# Shaping a nanobody against ribosomal protein bS6

The target is small ribosomal subunit protein bS6 from Flavobacteriales: MNNYEIVYILNPVLSEKQIEDVMKKIKTLLTSKKGKVVNHENWGLKPLSYPIENKNSGFYNLIEFTAEGNLISDFEVELRRDESIMRYLIVKLDKDALAWAEKRRNRTKTKTKTKEKSK

The starting binder is a nanobody of 119 residues: ELQLVESGGGLVQAGGSLTVSCAASGDISNIYTMGWSRQAPGKERELVAEILLNVYIDYADTVKGRFTISRDNAKNTLYLQMNSLKPEDTAMYYCAAIKIPFGNTYFHWGQGTQVTVSG

Backbone model:
């Protein structure tokens, strides 16, 4: 089991529903490869450093996950098949990069977790 | 191989402003993230700000609205503009970079630059 991050960029012409469907598909695909989602950040629409498919922006998402290393290539095959995904990058995190990712994740979750009981 | 050298620290009055810089040299290829951490005496390092993939910028809640991170890719220099400085901002400020030459992370730190806020 290794720690990874994926950043993926979706075509900016997608509707909100199409974006939601692709995000769900990617998480389902990851869990079907025996991956475990640790965190998901939807970064929204962002400019690109270079045009991709004649687009100057894209919808960025980051997923932190764990998986066995031998299953990453199968995951990448399915990502490359999806024309909604203009670009992706998968990164294996070492100890120091994982600690950095944990600090990023926890900066947005500084409130107490008693809110769930309000229902 | 990657070298990170911070500069621009110093003594500043509370309410004042200061910019610290981090010059990157050597093997600057495949940088995934750059950012700033700080360490006050007797405390652990805390993440201050980061730029991930030259696209996503995030800040610690304690500096949000006062600090601005930026990167000049032509000069390979990372900046932290600090406004409305408080004595609590007194710390050694460290530049950090994460490289991903083959999809694995390699973490690098600079030596730090001291910022002291009086008043």
């Amino acid at each position: 089991m290794n720690n990874y991050e994926i950043v993926y960029i979706l075509n900016p012409v997608l509707s909100e529903k199409q974006i939601e469907d692709v995000m769900k598909k990617i998480k389902t695909l990851l869990t079907s490869k025996k991956g475990k989602v640790v965190n998901h950040e939807n970064w929204g629409l962002k400019p690109l450093s270079y045009p991709i498919e004649n687009k100057n922006s894209g919808f960025y998402n980051l997923i932190e996950f764990t998986a066995e290393g031998n299953l990453i290539s199968d995951f990448e095959v399915e990502l490359r098949r999806d024309e909604s995904i203009m670009r992706y990058l998968i990164v294996k995190l070492d100890k120091d990069a994982l600690a950095w990712a944990e600090k990023r994740r926890n900066r947005t979750k500084t409130k107490t977790k008693t809110k769930e009981k309000s229902k | 191989e990657l070298q990170l050298v911070e500069s621009g620290g110093g003594l500043v009055q509370a309410g004042g402003s200061l910019t610290v810089s981090c010059a990157a040299s050597g093997d600057i290829s495949n940088i995934y993230t750059m950012g700033w951490s700080r360490q006050a005496p007797g405390k652990e390092r805390e993440l201050v700000a980061e730029i991930l993939l030259n696209v996503y910028i995030d800040y610690a809640d304690t500096v949000k609205g006062r600090f601005t991170i930026s990167r000049d890719n032509a000069k390979n220099t990372l900046y932290l503009q600090m406004n409305s400085l408080k004595p609590e901002d007194t710390a050694m400020y460290y530049c950090a970079a994460i490289k991903i030459p083959f999809g694995n992370t390699y973490f690098h730190w600079g030596q730090g630059t001291q910022v002291t806020v009086s008043g």

The site spans strands and a helical stretch of the target. The strands present hydrophobic V7, W43, Y60, L89 and V91 beside charged E5, E41 and K92. A short loop through L93 and D94 leads to the helical part, which carries A97, W100 and the basic K103, R104 and R107.

Residues are numbered sequentially along each chain, without an antibody numbering scheme. Each variant is compared with the working design, the best sequence up to that point. All structures and binding effects here are computed predictions, presumably reasonable but not measured.

## I100W

What happens when isoleucine 100 in the binder's CDR3 grows into tryptophan?

Result: The variant is predicted to bind far worse. Both side chains rest against target L89 and V91, so the large ring finds no new partner, while binder L47 loses touch with target K103. This patch seems to suit a compact aliphatic group better.

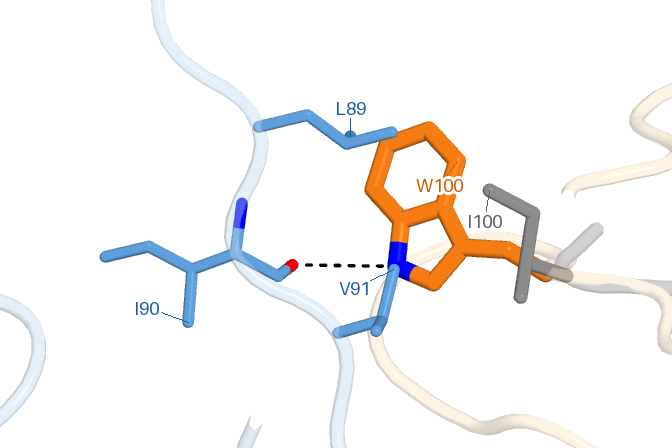
I100W beside target L89, I90 and V91, with the old side chain gray, the new one orange and target residues blue. Each close-up shows one of several predicted models, with close polar atoms joined by dashes; the text goes by what most predictions agree on, which may be fewer bonds.

## Y32H and A96G

How does the binder respond to smaller residues in both CDR1 (Y32H) and CDR3 (A96G)?

Result: Predicted binding is greatly reduced. Binder Y32 normally hydrogen-bonds to target E5 and lies against L89 and V91, while binder A96 meets target W100. The variant cannot be placed reliably, and either mutation could be responsible.

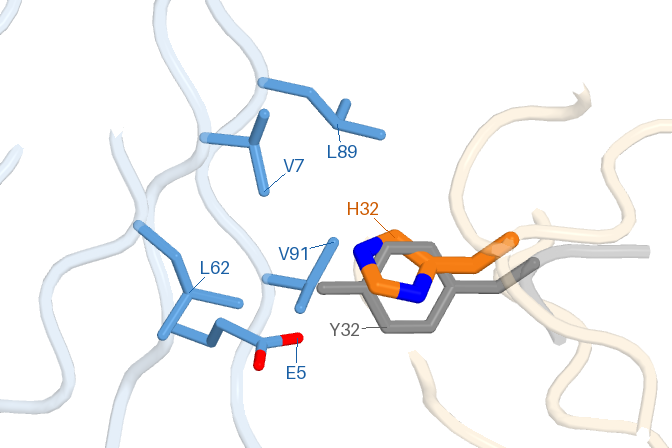
Y32H near target E5, V7, L89 and V91.

## G35E

What if glycine 35 in CDR1 acquires an acidic side chain?

Result: G35E is strongly disfavored by the calculation. The glycine only grazes target W100, and the variant has no dependable bound structure. A charged group may be hard to accommodate in this space.

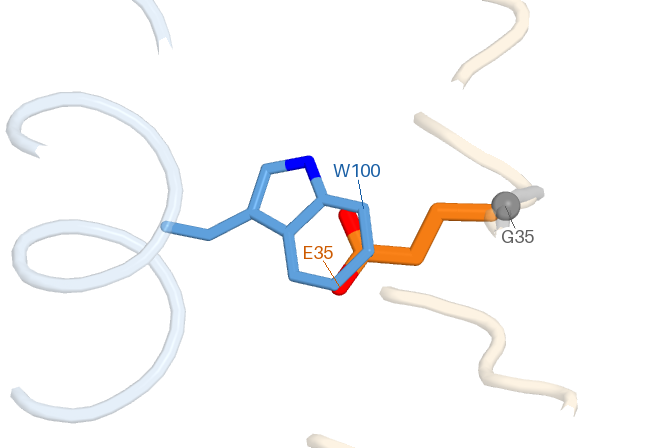
G35E near target W100, with the variant overlaid on the earlier design's pose.

## T33F and D58I

What comes of making two polar positions hydrophobic, with T33F in CDR1 and D58I in CDR2?

Result: The pair is predicted to bind much worse. Binder T33 makes only marginal contact with target W100, whereas binder D58 forms a salt bridge to target R107 that isoleucine cannot make. The new arrangement is uncertain, and the two effects cannot be separated.

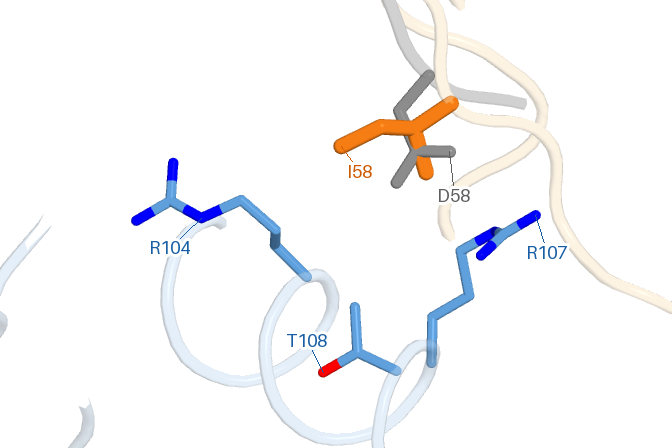
D58I beside target R104, R107 and T108.

## D58N and Y106G

What if D58 instead becomes a neutral asparagine, while Y106G removes a ring from CDR3?

Result: This combination is computed to be highly unfavorable. It removes the charge that pairs with target R107 and a tyrosine that brushes target D94. Without a trustworthy model of the complex, contacts cannot settle which loss matters.

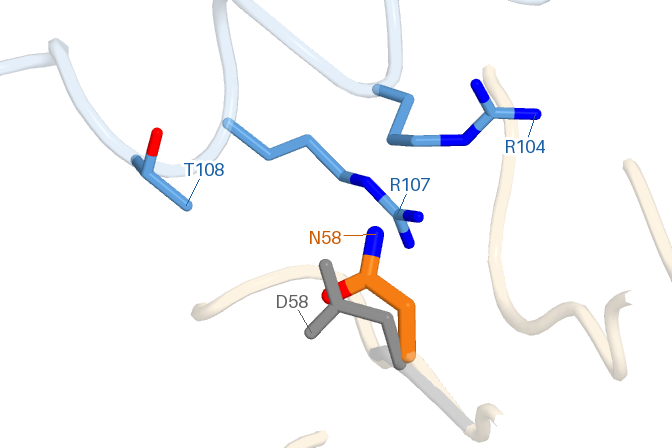
D58N superimposed on the earlier design's pose, near target R104, R107 and T108.

## G35F

How does an uncharged aromatic ring fare at binder position 35?

Result: Predicted binding is sharply reduced. Phenylalanine might be expected to pack against target W100, but no convincing placement emerges. Since this side chain is neutral, bulk is a plausible cause.

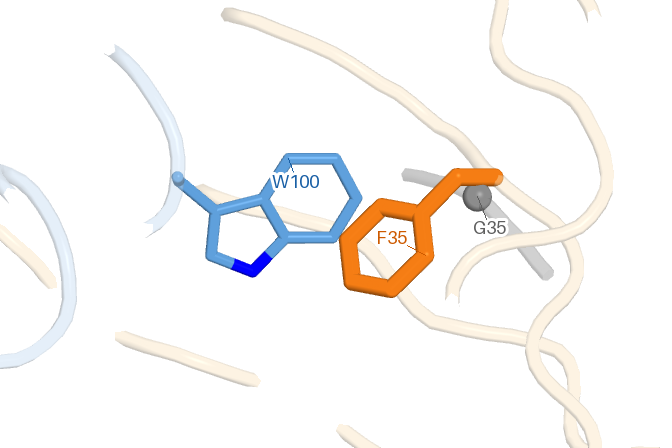
G35F next to target W100.

## G35R

And what about a flexible, positively charged arginine there?

Result: G35R is also predicted to bind far worse, with its position on the target unresolved. Acidic, aromatic and basic replacements all fare badly, suggesting limited room near target W100.

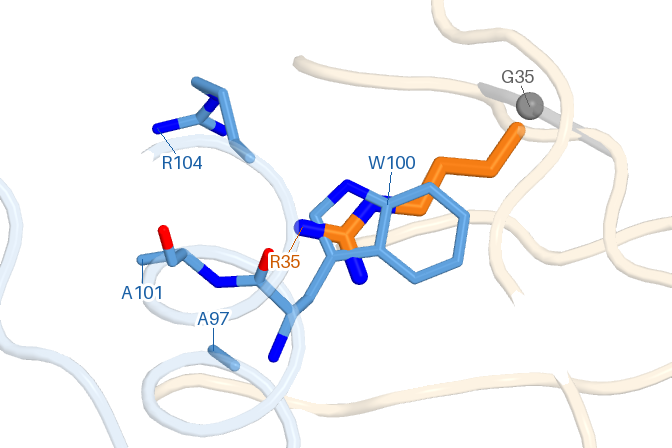
G35R laid onto the earlier design's pose, with target A97, W100, A101 and R104.

## E50Y

What follows when glutamate 50 in CDR2 is exchanged for tyrosine?

Result: The calculation strongly disfavors it. The glutamate hydrogen-bonds to target W100 and forms a salt bridge with target R104. Tyrosine's contacts cannot be read with confidence, but it lacks the carboxylate that probably suits this spot.

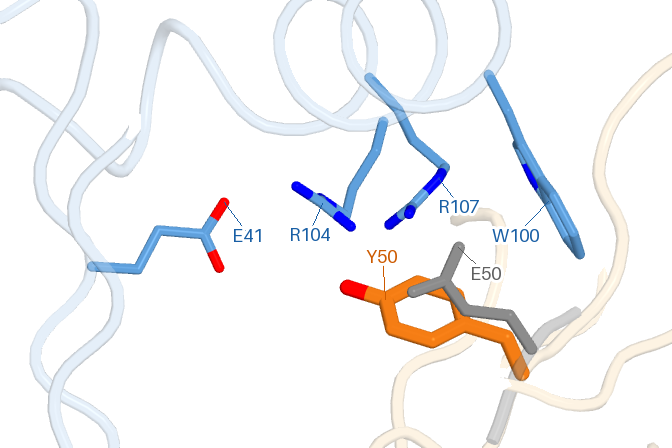
E50Y among target E41, W100, R104 and R107.

## Y56H

What does a smaller, nitrogen-containing ring do at position 56 of CDR2?

Result: Predicted binding is greatly improved, and Y56H enters the working design. Tyrosine simply packs against target W43, whereas histidine both packs and hydrogen-bonds to it. That bond likely explains the gain, which comes even though binder D58 now sits near the like-charged target E41.

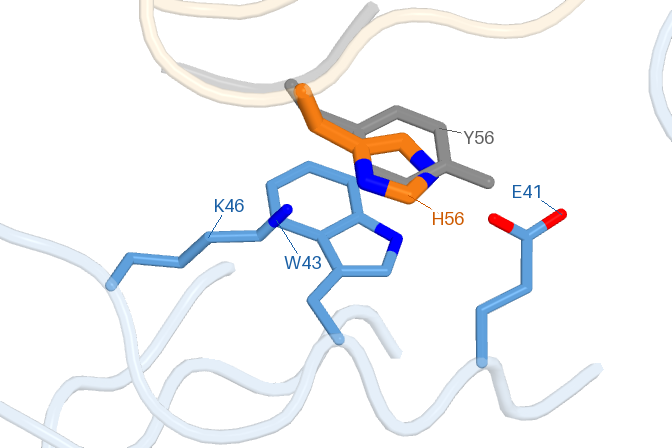
Y56H beside target E41, W43 and K46.

## L52I

Does it matter if leucine 52 in CDR2 becomes its isomer, isoleucine?

Result: The variant is predicted to bind better, so L52I is carried forward. Either residue touches target W43 and R104, but binder Y32 now also reaches target V7. Branching nearer the backbone may adjust how the binder sits on the strands.

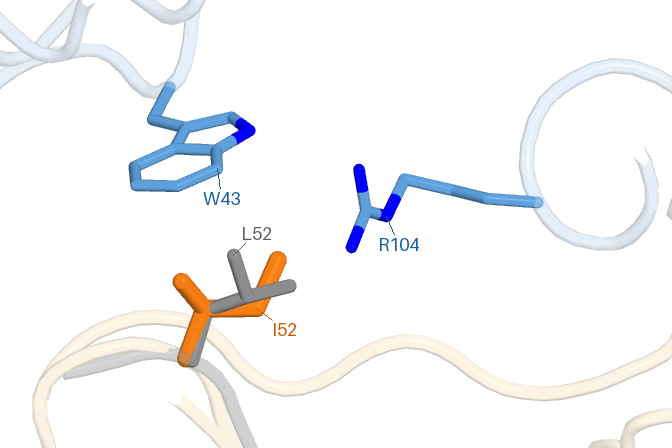
L52I with target W43 and R104.

## A96Y

How does a tyrosine do in place of the small alanine 96 of CDR3?

Result: Predicted binding is reduced. The tyrosine keeps alanine's packing against target W100 and adds a hydrogen bond to it. However, binder I98 loses target W100 and binder L47 loses target R104, so the new bond apparently fails to repay the disturbed packing.

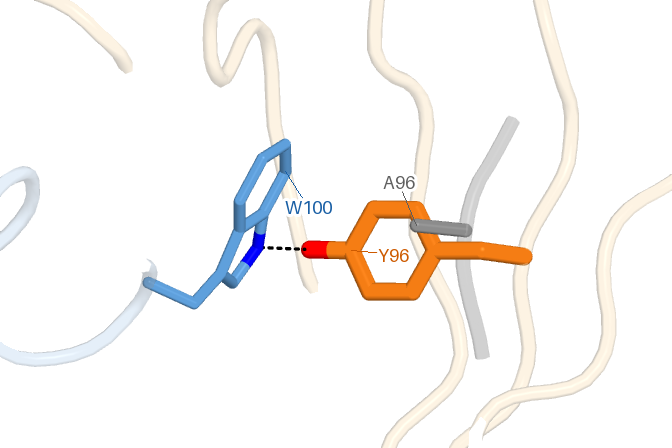
A96Y against target W100.

## L53W

What is the effect of enlarging leucine 53 in CDR2 to tryptophan?

Result: L53W is computed to be very unfavorable. Leucine touches target V7, while tryptophan also reaches I9, Y60, R87 and L89, and binder T105 gains target V91. These contacts do not explain the outcome, a reminder that a wider footprint need not mean a better fit.

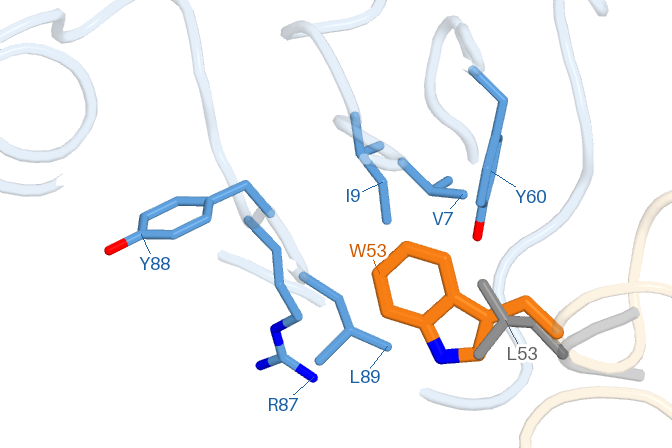
L53W among target V7, I9, Y60, R87 and L89.

## E50I

What if binder E50 gives way to a compact hydrophobic residue?

Result: The variant is predicted to bind far worse. Isoleucine still lies against target W100, but the hydrogen bond to it and the salt bridge to target R104 disappear. Binder L47 and I52 also part from target K103 and R104, respectively. Together with E50Y, this argues that the carboxylate itself matters.

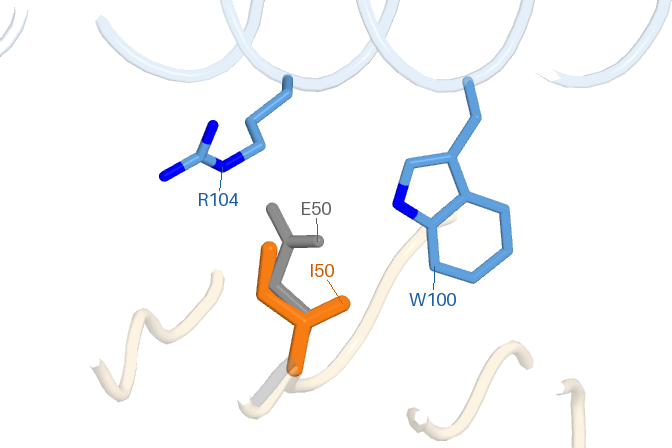
E50I beside target W100 and R104.

## G35L and I52W

What happens with more hydrophobic bulk in both CDR1 (G35L) and CDR2 (I52W)?

Result: Predicted binding falls steeply. Binder W52 has the same partners as isoleucine, target W43 and R104. Binder L35 and S37 now press on target W100 while binder A96 and I98 lose it, and binder L47 leaves target K103. Crowding is plausible, though this variant alone cannot apportion it.

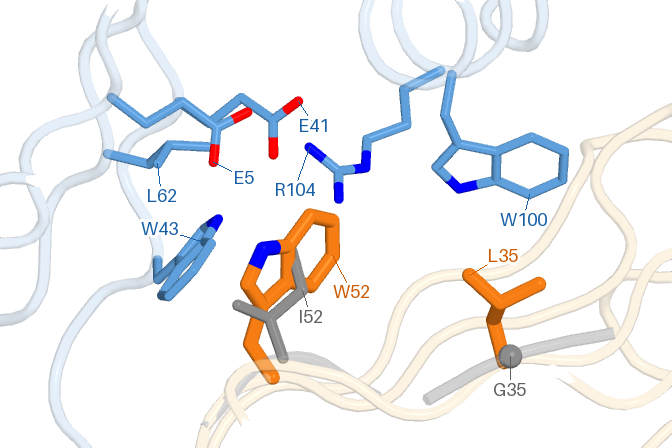
I52W and G35L with target E41, W43, W100 and R104.

## T105F

How does CDR3 respond when threonine 105 becomes phenylalanine?

Result: The mutation is heavily disfavored by the calculation. Threonine 105 pairs backbone to backbone with target K92 and makes further hydrogen bonds to K92 and D94. Phenylalanine retains packing on target L93 and A97 and adds V91, which binder Y32 loses. All of this position's hydrogen bonds vanish, probably the main cost.

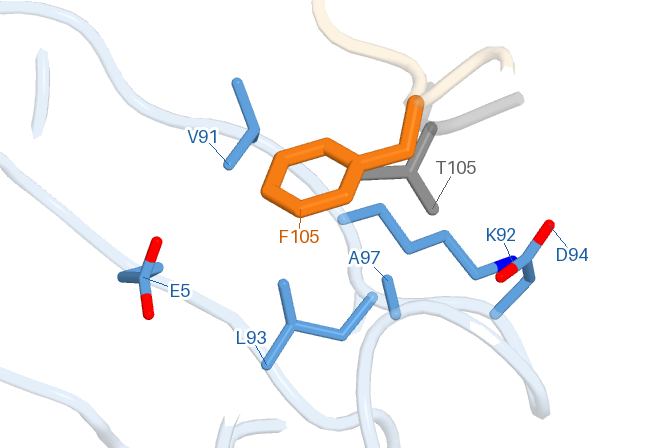
T105F along target V91, K92, L93, D94 and A97.

## H56F

What changes when the ring at binder position 56 is purely hydrocarbon?

Result: H56F is predicted to bind worse. Packing against target W43 survives but the hydrogen bond does not, and a new backbone hydrogen bond between binder Y59 and target R107 does not compensate. Histidine now outranks both tyrosine and phenylalanine, supporting a role for its bond.

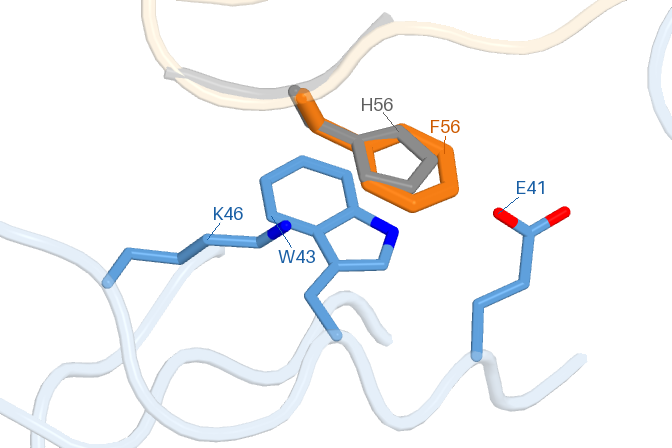
H56F near target E41, W43 and K46.

## G35L

What does leucine at binder position 35 do by itself?

Result: It is computed to be unfavorable. Binder L35 and S37 again meet target W100 as binder A96 loses it, and binder L47 and I52 both lose target R104. Leucine seems to fit only by displacing other contacts. The penalty is milder than for the double mutation, implying that I52W adds its own cost there.

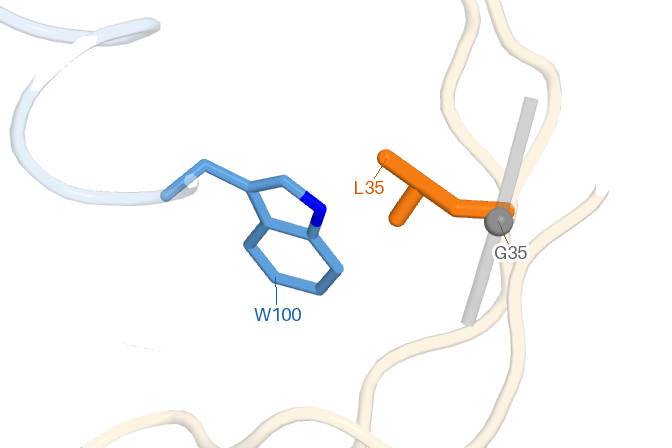
G35L against target W100.

## D58T

What happens when aspartate 58 in CDR2 alone is replaced by threonine?

Result: Predicted binding is essentially unchanged, and the working design keeps D58. Threonine still touches target R107, giving up both the salt bridge and the like-charge approach to target E41. The lost attraction and the relieved repulsion may roughly cancel.

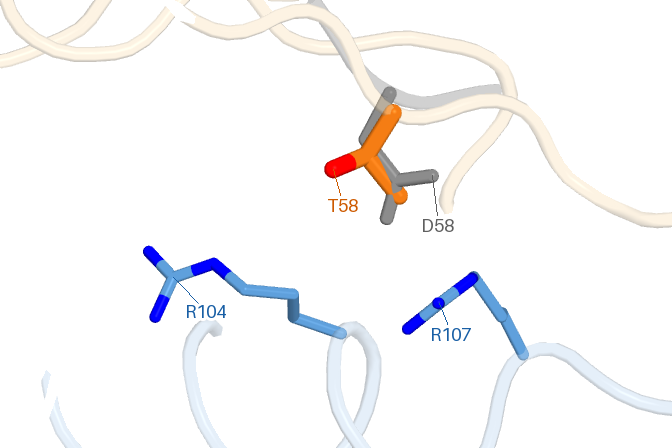
D58T beside target R104 and R107.

## I28T and T33I

What if CDR1 swaps an isoleucine and a threonine, through I28T and T33I?

Result: The pair is favored by the calculation, and both mutations are kept. Position 28 has no consistent target contact either way. Binder I33 packs against target W100, which threonine only skims, while binder I52 loses target R104. The added packing is a plausible explanation, but neither mutation is tested alone.

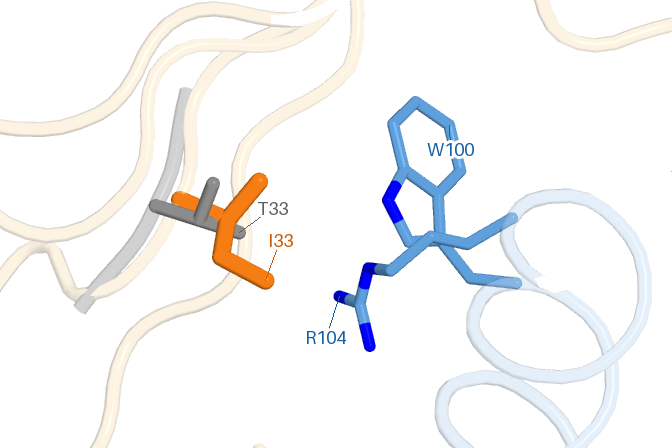
T33I near target W100 and R104.

## The resulting design

The best design carries I28T, T33I, L52I and Y56H. Its interface is modelled with confidence, and it is predicted to bind far better than the start.

Its sequence is: ELQLVESGGGLVQAGGSLTVSCAASGDTSNIYIMGWSRQAPGKERELVAEIILNVHIDYADTVKGRFTISRDNAKNTLYLQMNSLKPEDTAMYYCAAIKIPFGNTYFHWGQGTQVTVSG

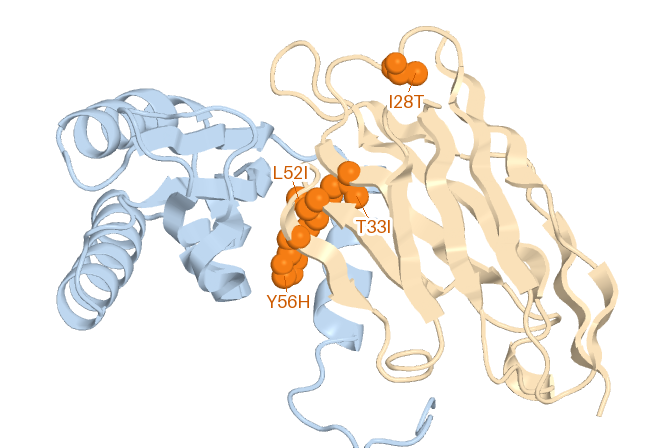
The whole final complex, with the target pale blue, the binder pale orange and side chains that differ from the start as orange spheres.

## What this target wants from a binder

The predictions favor a close-fitting hydrophobic surround for target W100, built from binder I33, L47, A96, I98, F107 and W109, with glycine leaving room at 35. They also favor glutamate at binder position 50, which hydrogen-bonds to target W100 and, in the final design, pairs with R104 and R107. Charge seems less important at binder position 58, where threonine does about as well.

On the strands, the calculation prefers binder isoleucine 52 and a hydrogen-bonding histidine 56 against target W43. Binder Y32 bonds to target E5, while aliphatic binder L53 and I100 cover target V7, L89 and V91. A small, polar threonine at 105 ties CDR3 to target K92 and D94.

The predictions argue against filling binder position 35, putting large aromatics at 52, 53, 96 or 100, and trading the hydrogen bonds at 50, 56 or 105 for hydrophobic contact alone.